The target was a putative 3-methyladenine DNA glycosylase from Lactobacillaceae.

Target sequence: MTENQGAPQALTAFFKSGPTDEIAQRLLGAKLSVGPLSGYIVETEAYLGERDQAAHSYGGRHTKRSDPLYQEAGLVYVYQIRTQFLLNFIAQAKNVPQGILIRGVQPATGVTQMTANRHGKGGYDLTNGPGKLCQAFGIDLKDNNVFVDRGRVCLSLTEHKKPAAITAAPRIGVPNHDEWTLAPLRFYVTGNPYVSQMRKRDMNLTTEGWQSK

Starting minibinder sequence: MPTLAEDDAFNRMLLRGFRTYLRQLRRDPDGFASKEMLIALENYLRKTRRALRRSTDPEQRELYRQIIRIVSVIIREMRRARREMRRRGGGRPR

Predicted starting complex, target first:
């Protein structure tokens, strides 16, 4: 049996188009969709594969859980931590186990349904965290191991907003106590209120961190 | 395959990150003076000093010196900020 399992050619090429940390930055502003629910990606984290002590593939670990990391670019990788699901897109060629975690999304369509999915929580709290956005979009393990645009999780690189500025910062929750804790592999639209842990005084409520059209 | 401490491209990425981090720390000491970051910086400083002692390449040695200089400043300012937080919080460090 042979099925076409790859993402659309343009998305496959995008996720192979350079170092994973640069792709993670270029992904900011892309439109994420699940059915009628959509929003713009505002915060990402890059995971640099077998050398990266924070990555599931560190040291060449290839388990059932981490197997999606070793597959072709554009695969959706969803995993669960406690009660939260975390959405990742696989970068690089097959057997180069790197990926990009989505940490924050600015809603565009479907806010009423997202609010219901979040049990009445709204405002910036709707989608300003990796578990929160998955809950809002209804993303869970059934979306795992399915190529982007071939299942429920879709990306548009042409229906996007352009960040006015991008901030690079340490990744959140990397307890290595070494240079991997320090590595500036988390990227976000500077001043956007849907970035996780964004303080009110750092928000740009006029532009939300986007370039004008 | 070089060790991470010997990866010049990665160390240059860290150096750029340290410049940003220092600006953030100066603007908001309470928000950026975390214990987790301080420990990581102290560990990285020790690793970088060891790498400098072993390095013979002038460009690489200069990179390590730049890193040591900025990380030392960050650590000093973080320690000051954490002492200030302890004083304001009734002597309860985080």
């Amino acid at each position: 049996m042979t099925e076409n399992q790859g993402a659309p050619q343009a998305l496959t090429a995008f996720f192979k188009s350079g170092p994973t940390d640069e792709i993670a930055q270029r992904l900011l502003g892309a439109k994420l969709s699940v059915g009628p629910l959509s929003g713009y990606i505002v915060e990402t984290e890059a995971y640099l594969g077998e050398r990266d002590q924070a990555a599931h593939s560190y040291g060449g670990r290839h388990t059932k859980r981490s197997d999606p990391l070793y597959q072709e670019a554009g695969l959706v990788y969803v995993y669960q931590i406690r009660t939260q699901f975390l959405l990742n897109f696989i970068a690089q060629a097959k057997n180069v186990p790197q990926g990009i975690l989505i940490r924050g999304v600015q809603p565009a369509t479907g806010v009423t349904q997202m609010t219901a999915n979040r049990h009445g929580k709204g405002g910036y709290d709707l989608t300003n965290g990796p578990g929160k956005l998955c809950q809002a979009f209804g993303i869970d393990l059934k979306d795992n191991n399915v190529f982007v645009d071939r299942g429920r999780v879709c990306l548009s690189l042409t229906e996007h907003k352009k960040p006015a500025a991008i901030t690079a910062a340490p990744r959140i929750g990397v307890p290595n106590h070494d240079e991997w804790t320090l590595a500036p592999l988390r990227f976000y639209v500077t001043g956007n209120p849907y970035v996780s842990q964004m303080r009110k005084r750092d928000m740009n409520l006029t532009t939300e961190g986007w370039q004008s059209k | 395959m070089p060790t991470l401490a010997e990866d010049d491209a990665f160390n240059r990425m860290l150096l750029r990150g340290f410049r940003t981090y220092l600006r953030q720390l100066r603007r908001d000491p309470d928000g950026f003076a975390s214990k987790e970051m301080l420990i990581a910086l102290e560990n990285y400083l020790r690793k970088t000093r060891r790498a400098l002692r072993r390095s013979t390449d002038p460009e690489q040695r200069e990179l390590y010196r730049q890193i040591i200089r900025i990380v030392s400043v960050i650590i000093r300012e973080m320690r000051r900020a954490r002492r200030e937080m302890r004083r304001r919080g009734g002597g309860r460090p985080r």

All structures and binding outcomes here were computed, and none was measured.

The first design carried the binder swaps Leu14Phe and Met37Gln. Predicted verdict: a greatly impaired binder. Leu14 had rested against target Leu182 and Ala183, and Met37 against target Pro170 and Leu182. The variant could not be placed reliably, perhaps because a bulky ring or a polar amide suited this nonpolar patch poorly.

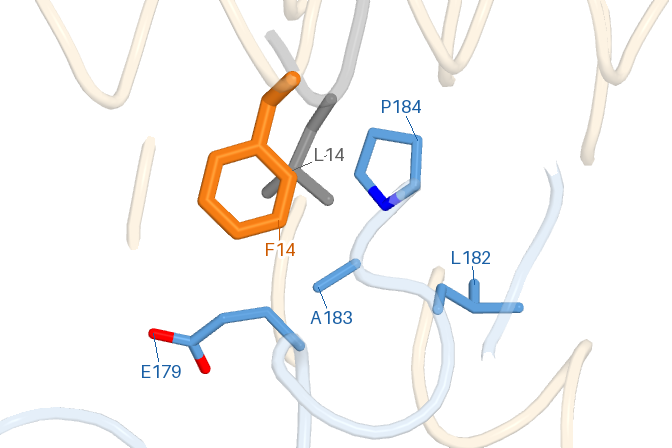
Leu14Phe, with the old side chain gray, the new one orange, and target Glu179, Leu182, Ala183 and Pro184 blue. In every panel, a dashed line is a polar contact in that particular model; the text follows the consensus of the predictions, so the two can differ.

With Asp28Glu and Leu41Val, the binder was predicted to associate far less readily than the current lead, still the starting design. Loop residue Asp28 had formed salt bridges with target Arg199 and Arg201, while Leu41 on helix 2 had touched target Leu182. No dependable complex emerged. Glutamate kept the charge but added length, and valine shortened a hydrophobic contact, so either could have hurt.

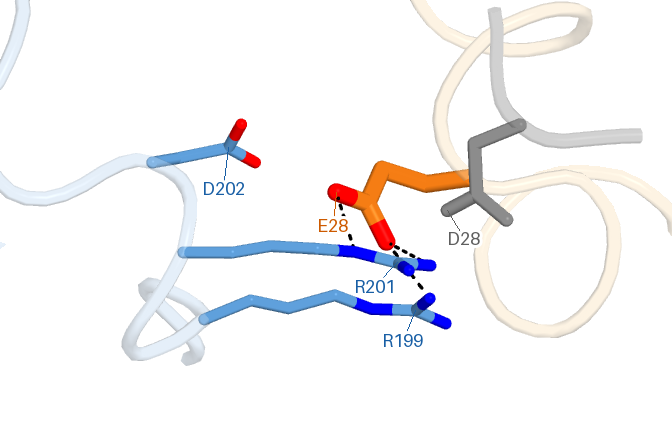
Asp28Glu beside target Arg199, Arg201 and Asp202.

Evaluated Leu4Trp with Lys47Glu. Modelled binding was much weaker than the current lead's, with no settled arrangement. Leu4 had made no lasting contact, but Lys47 had paired with target Glu179. Reversing that charge plausibly turned attraction into repulsion, though the large tryptophan could have contributed.

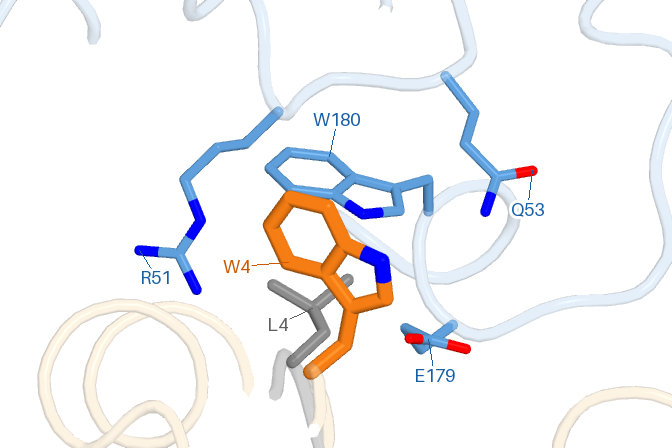
Leu4Trp with target Arg51, Gln53, Glu179 and Trp180.

Next came Phe18Leu with Glu36Asp. Predicted verdict: an improved binder, which became the current lead. Position 18 on helix 1 gave up its contact with target Leu182, and position 36 traded a hydrogen bond to target His177 for packing against Pro175. Binder Ile39, Ala40 and Asn43 also left His177, while target Asp178 gained a hydrogen bond from binder Asn43 and a salt bridge from binder Lys47. This polar network may have explained the gain, but neither swap was tested alone.

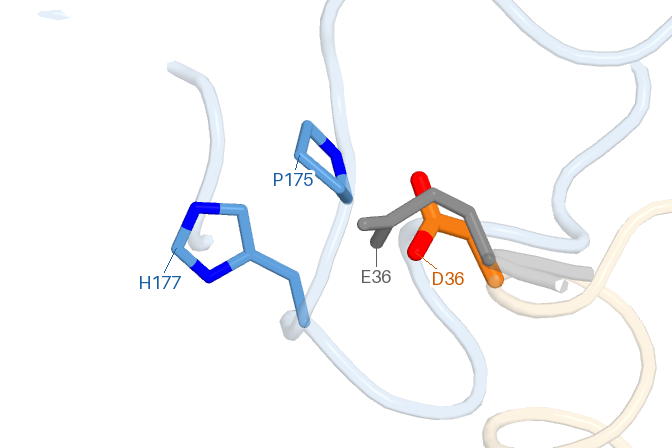
Glu36Asp near target Pro175 and His177.

The Ala5Lys and Tyr21Glu variant was expected to associate about as readily as the current lead, and was not kept. Both helix 1 positions had been peripheral. Position 5 lost a faint touch on target Glu179, while Glu21 settled closer against target Pro170. Binder Leu4 left target Glu179 and Trp180, and binder Asp28 lost its bridge to target Arg201, with little net effect.

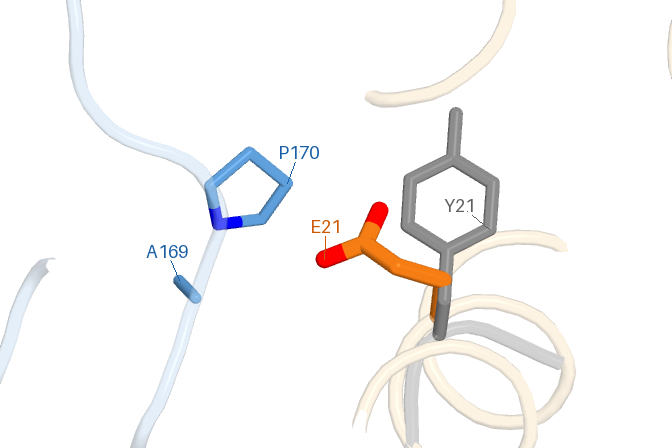
Tyr21Glu beside target Ala169 and Pro170.

Evaluated Phe10Leu with Gly17Pro. This design was predicted to bind far more weakly than the current lead and found no convincing placement. Phe10 had covered target Glu179, Trp180 and Ala183, and Gly17 had grazed target Pro184. Leucine offered less surface than the ring, and proline may have distorted helix 1.

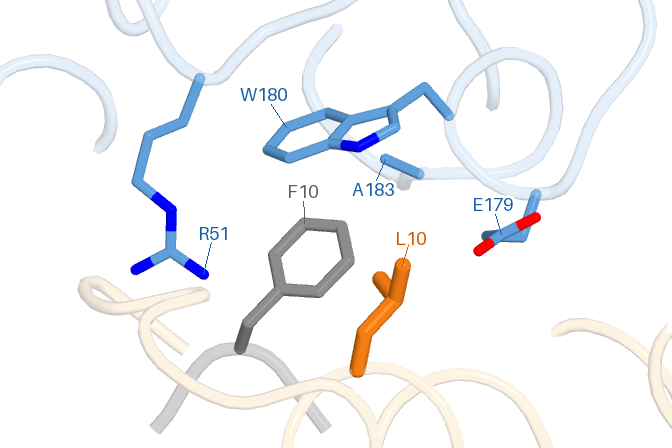
Phe10Leu with target Arg51, Glu179, Trp180 and Ala183.

For Met13Leu with Tyr44Asn, the computed verdict was a severely impaired binder. Position 13 on helix 1 kept target Pro184 but lost Leu185, and position 44 on helix 2 kept target Leu182 but lost Glu179. Binder Phe10 and Leu14 also slipped off target Trp180 and Ala183, respectively. The shorter side chains apparently loosened the packing, which a new hydrogen bond from binder Gln24 to target Tyr188 did not offset.

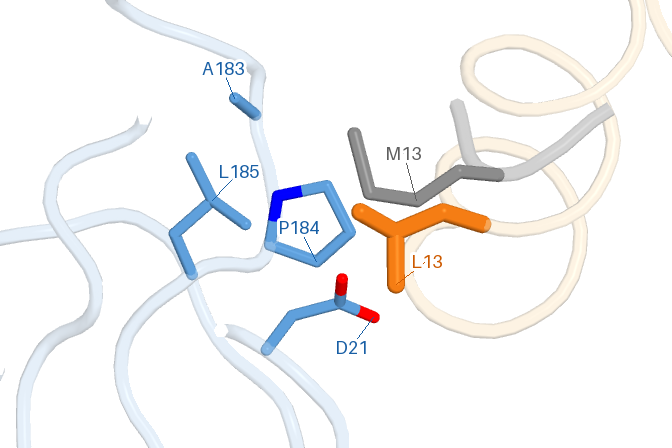
Met13Leu near target Ala183, Pro184 and Leu185.

Carrying Asp28Gln and Ala40Lys, the binder was modelled as associating much less readily than the current lead, with no trustworthy bound structure. Glutamine removed the charge that had paired with target Arg199 and Arg201. Ala40 had nestled against target Asp178, Thr181 and Leu182, where lysine probably lacked room.

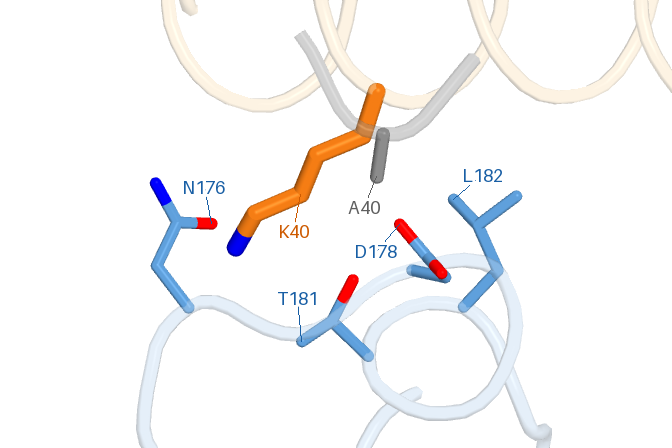
Ala40Lys among target Asn176, Asp178, Thr181 and Leu182.

Evaluated Phe10Tyr with Lys47Leu. Predicted binding fell far below the current lead's, and the binder's position was uncertain. Leucine could not replace the salt bridges from Lys47 to target Asp178 and Glu179. The added hydroxyl may also have fitted poorly where Phe10 had met target Glu179, Trp180 and Ala183.

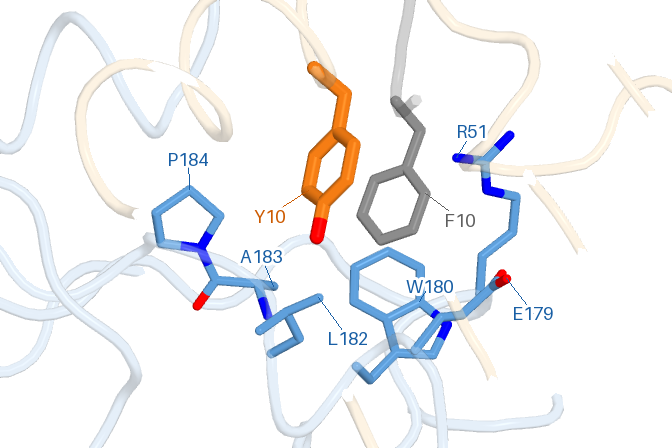
Phe10Tyr with target Glu179, Trp180, Ala183 and their neighbours.

The next design combined Asp7Glu and Met37Glu. Predicted verdict: a much poorer binder. On helix 1, position 7's salt bridge to target Arg51 dwindled to a glancing contact, and binder Leu4 left target Glu179 and Trp180. Glu37 kept target Leu182 but lost Pro170, and holding a charge against that nonpolar surface was probably costly.

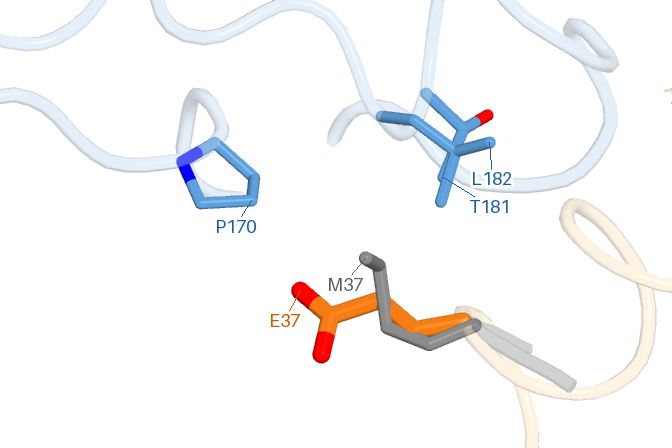
Met37Glu beside target Pro170, Thr181 and Leu182.

With Ala5Leu and Met13Leu, the binder was expected to associate less readily than the current lead. Position 5 still only brushed target Glu179. Leu13 again held target Pro184 without reaching Leu185, and binder Asp36 lost target Pro175. The repeated loss at Leu185 suggested that methionine's longer, flexible chain was useful there.

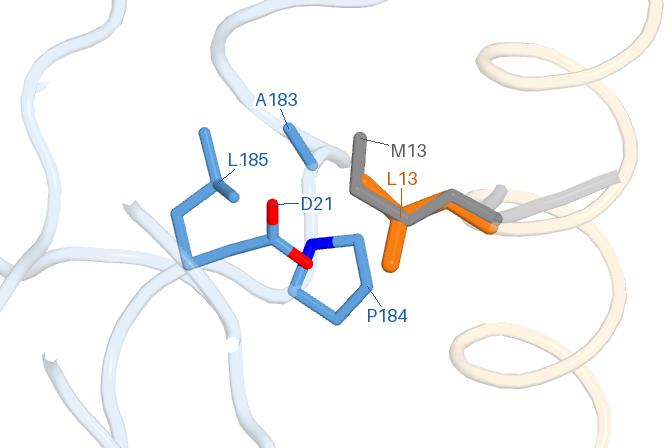
Met13Leu with target Asp21, Ala183, Pro184 and Leu185.

Evaluated Leu14Ile with Gly17Leu. Computed binding was far weaker than the current lead's, and no clear complex formed. Isoleucine's branch near the backbone may have spoiled Leu14's fit against target Leu182 and Ala183. Alternatively, leucine may have crowded target Pro184, which Gly17 had only skimmed.

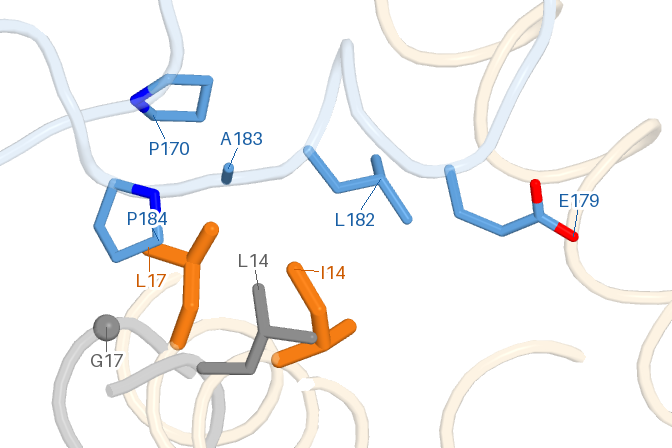
Leu14Ile and Gly17Leu near target Pro170, Leu182, Ala183 and Pro184.

Gly31Tyr and Met37Ile followed. Predicted verdict: an improved binder, carried forward as the current lead. Gly31, in a loop, had hardly reached target Arg199, whereas tyrosine lay against it, a pairing that often suits aromatic rings and arginine. Ile37 preserved the hydrophobic contacts with target Pro170 and Leu182. Binder Leu4's packing and the bridge from binder Asp7 to target Arg51 disappeared. The tyrosine contact was a plausible source of the gain, but its effect was not isolated.

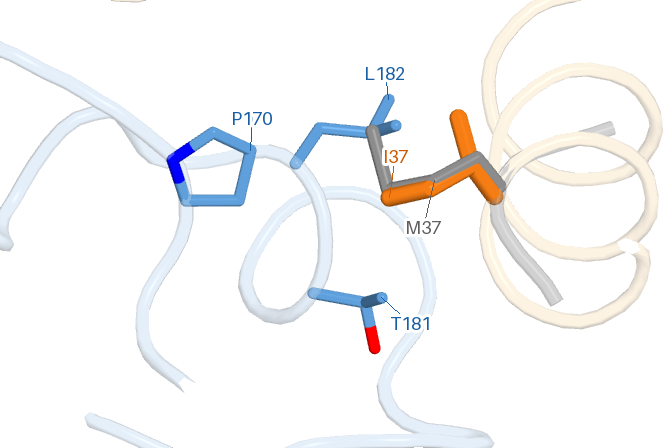
Met37Ile beside target Pro170, Thr181 and Leu182.

The Phe10Leu and Tyr31Arg variant was predicted to associate less readily than the current lead. Arg31 stayed against target Arg199, adding a hydrogen bond to the target's Gln197 backbone and a salt bridge to its Asp202. However, Leu10 retained only target Trp180, and binder Ala40 and Asn43 lost target Asp178. Those losses seemed to outweigh the new polar contacts.

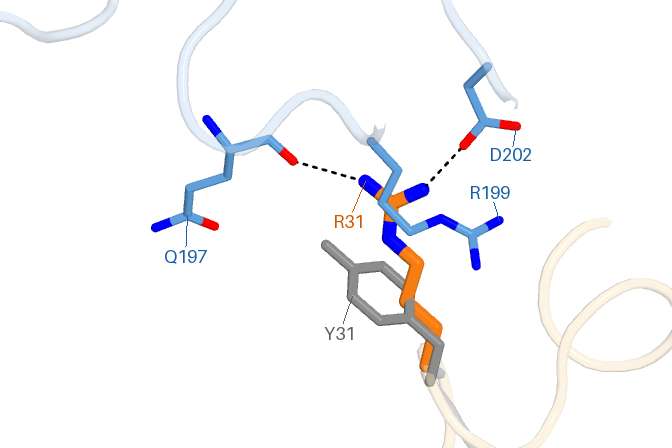
Tyr31Arg with target Gln197, Arg199 and Asp202.

Evaluated Phe10Met with Asp36Arg. Modelled binding was weaker than the current lead's. Like leucine, Met10 kept target Trp180 but lost Glu179 and Ala183. Arg36 left target Pro175 to pack against Val174 and Thr181 and hydrogen-bond to the backbone of Val174 and Asn176. Binder Ile39 and Asn43 returned to target His177, with Asn43 abandoning Asp178. Either the missing ring or this rearrangement along helix 2 could have been responsible.

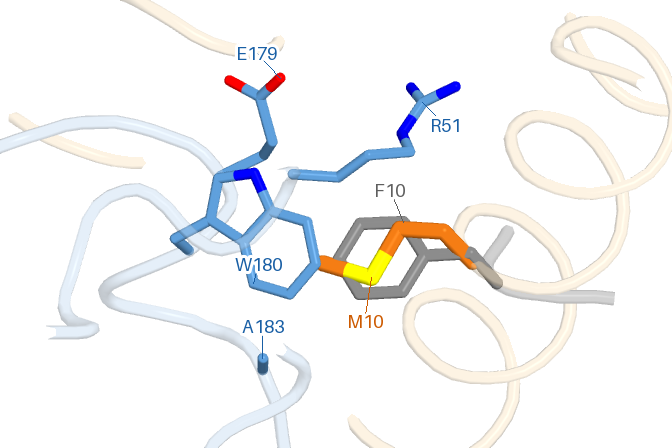
Phe10Met among target Arg51, Glu179, Trp180 and Ala183.

For Asn11His with Val73Ile, the predicted verdict was a roughly equivalent binder, so the current lead stood. Neither position, on helices 1 and 3 respectively, engaged the target consistently before or after. Binder Pro2, Asp7 and Phe10 picked up contacts with target Arg51, without evident benefit.

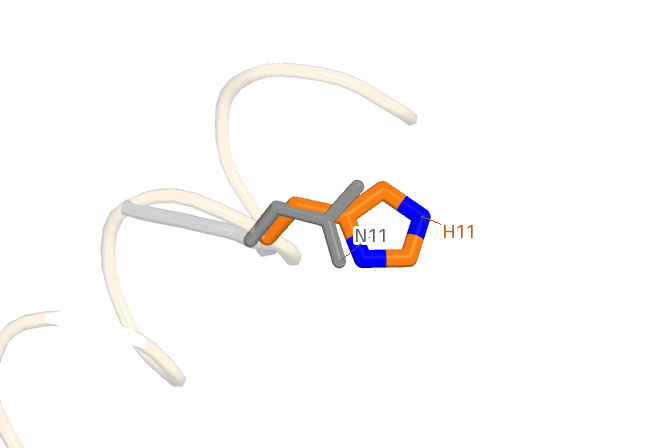
Asn11His, with no target residue near enough to be drawn.

With Asp28Glu and Ala40Gly, the binder was computed to associate far less readily than the current lead. Glu28 maintained the bridges to target Arg199 and Arg201. Gly40 merely grazed target Asp178 and Glu179, losing alanine's close fit against Asp178, Thr181 and Leu182. Binder Leu14 also lost target Ala183, and binder Tyr44 lost target Leu182. This pointed to the missing methyl group or glycine's poor helix propensity, although Asp28Glu had appeared in another steep decline and was not cleared.

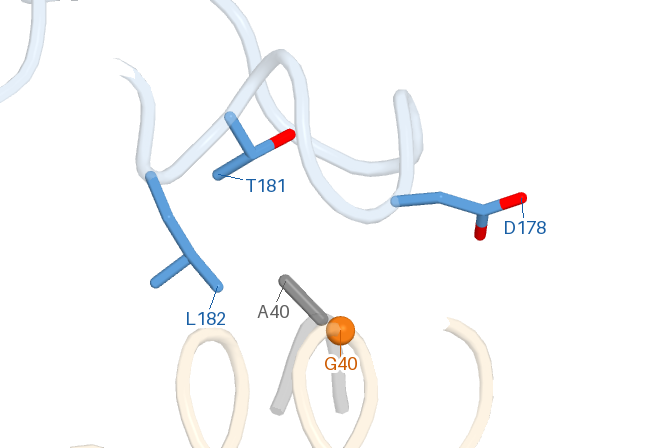
Ala40Gly beside target Asp178, Thr181 and Leu182.

Evaluated Glu6His with Asp36Ser. This design was predicted to bind about as strongly as the current lead and was not adopted. Position 6 on helix 1 exchanged a faint contact with target Arg51 for a hydrogen bond to Glu179 and packing against Glu179 and Trp180. Binder Asp7 regained its bridge to target Arg51. Ser36 only skimmed target Pro175 and Thr181, so gains and losses may have cancelled.

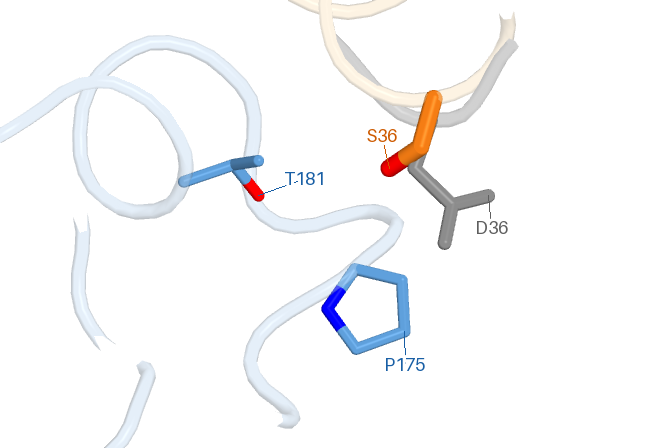
Asp36Ser near target Pro175 and Thr181.

The best design overall carried Phe18Leu, Gly31Tyr, Glu36Asp and Met37Ile. It was predicted to bind better than the start, with a confidently modelled interface.

Final sequence: MPTLAEDDAFNRMLLRGLRTYLRQLRRDPDYFASKDILIALENYLRKTRRALRRSTDPEQRELYRQIIRIVSVIIREMRRARREMRRRGGGRPR

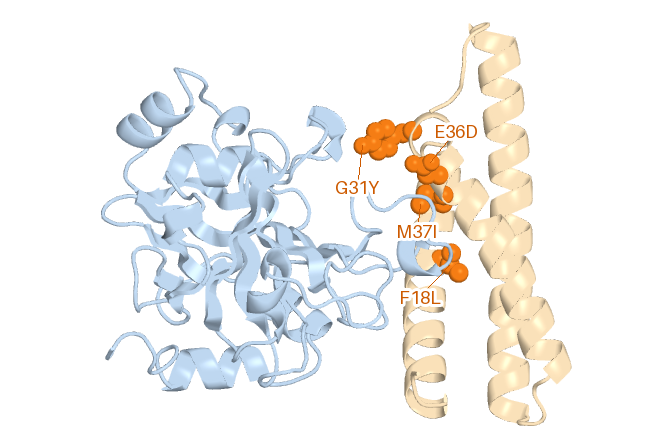
The final complex, with the target pale blue, the binder pale orange and the changed side chains as orange spheres.

The predictions favored a closely fitted hydrophobic face over target Pro170 and the stretch from Glu179 to Leu185. On the binder, that meant aromatic rings at Phe10 and Tyr44, methionine's reach at 13, leucines at 14 and 41, a nonpolar residue at 37 and a small alanine at 40. Around this face they favored complementary partners: binder Asp28 for target Arg199 and Arg201, binder Tyr31 against Arg199, binder Asn43 for target Asp178, and binder Lys47 for target Asp178 and Glu179. A short side chain at binder position 36 appeared to suit target Pro175, while contacts with target Arg51 seemed dispensable.

Since swaps always came in pairs, individual preferences remained inferences. The predictions argued against replacing binder Phe10, reshaping Leu14, shortening Met13, Leu41 or Tyr44, putting proline or bulk at 17, making 37 polar, resizing Ala40, and removing the charge at 28 or 47.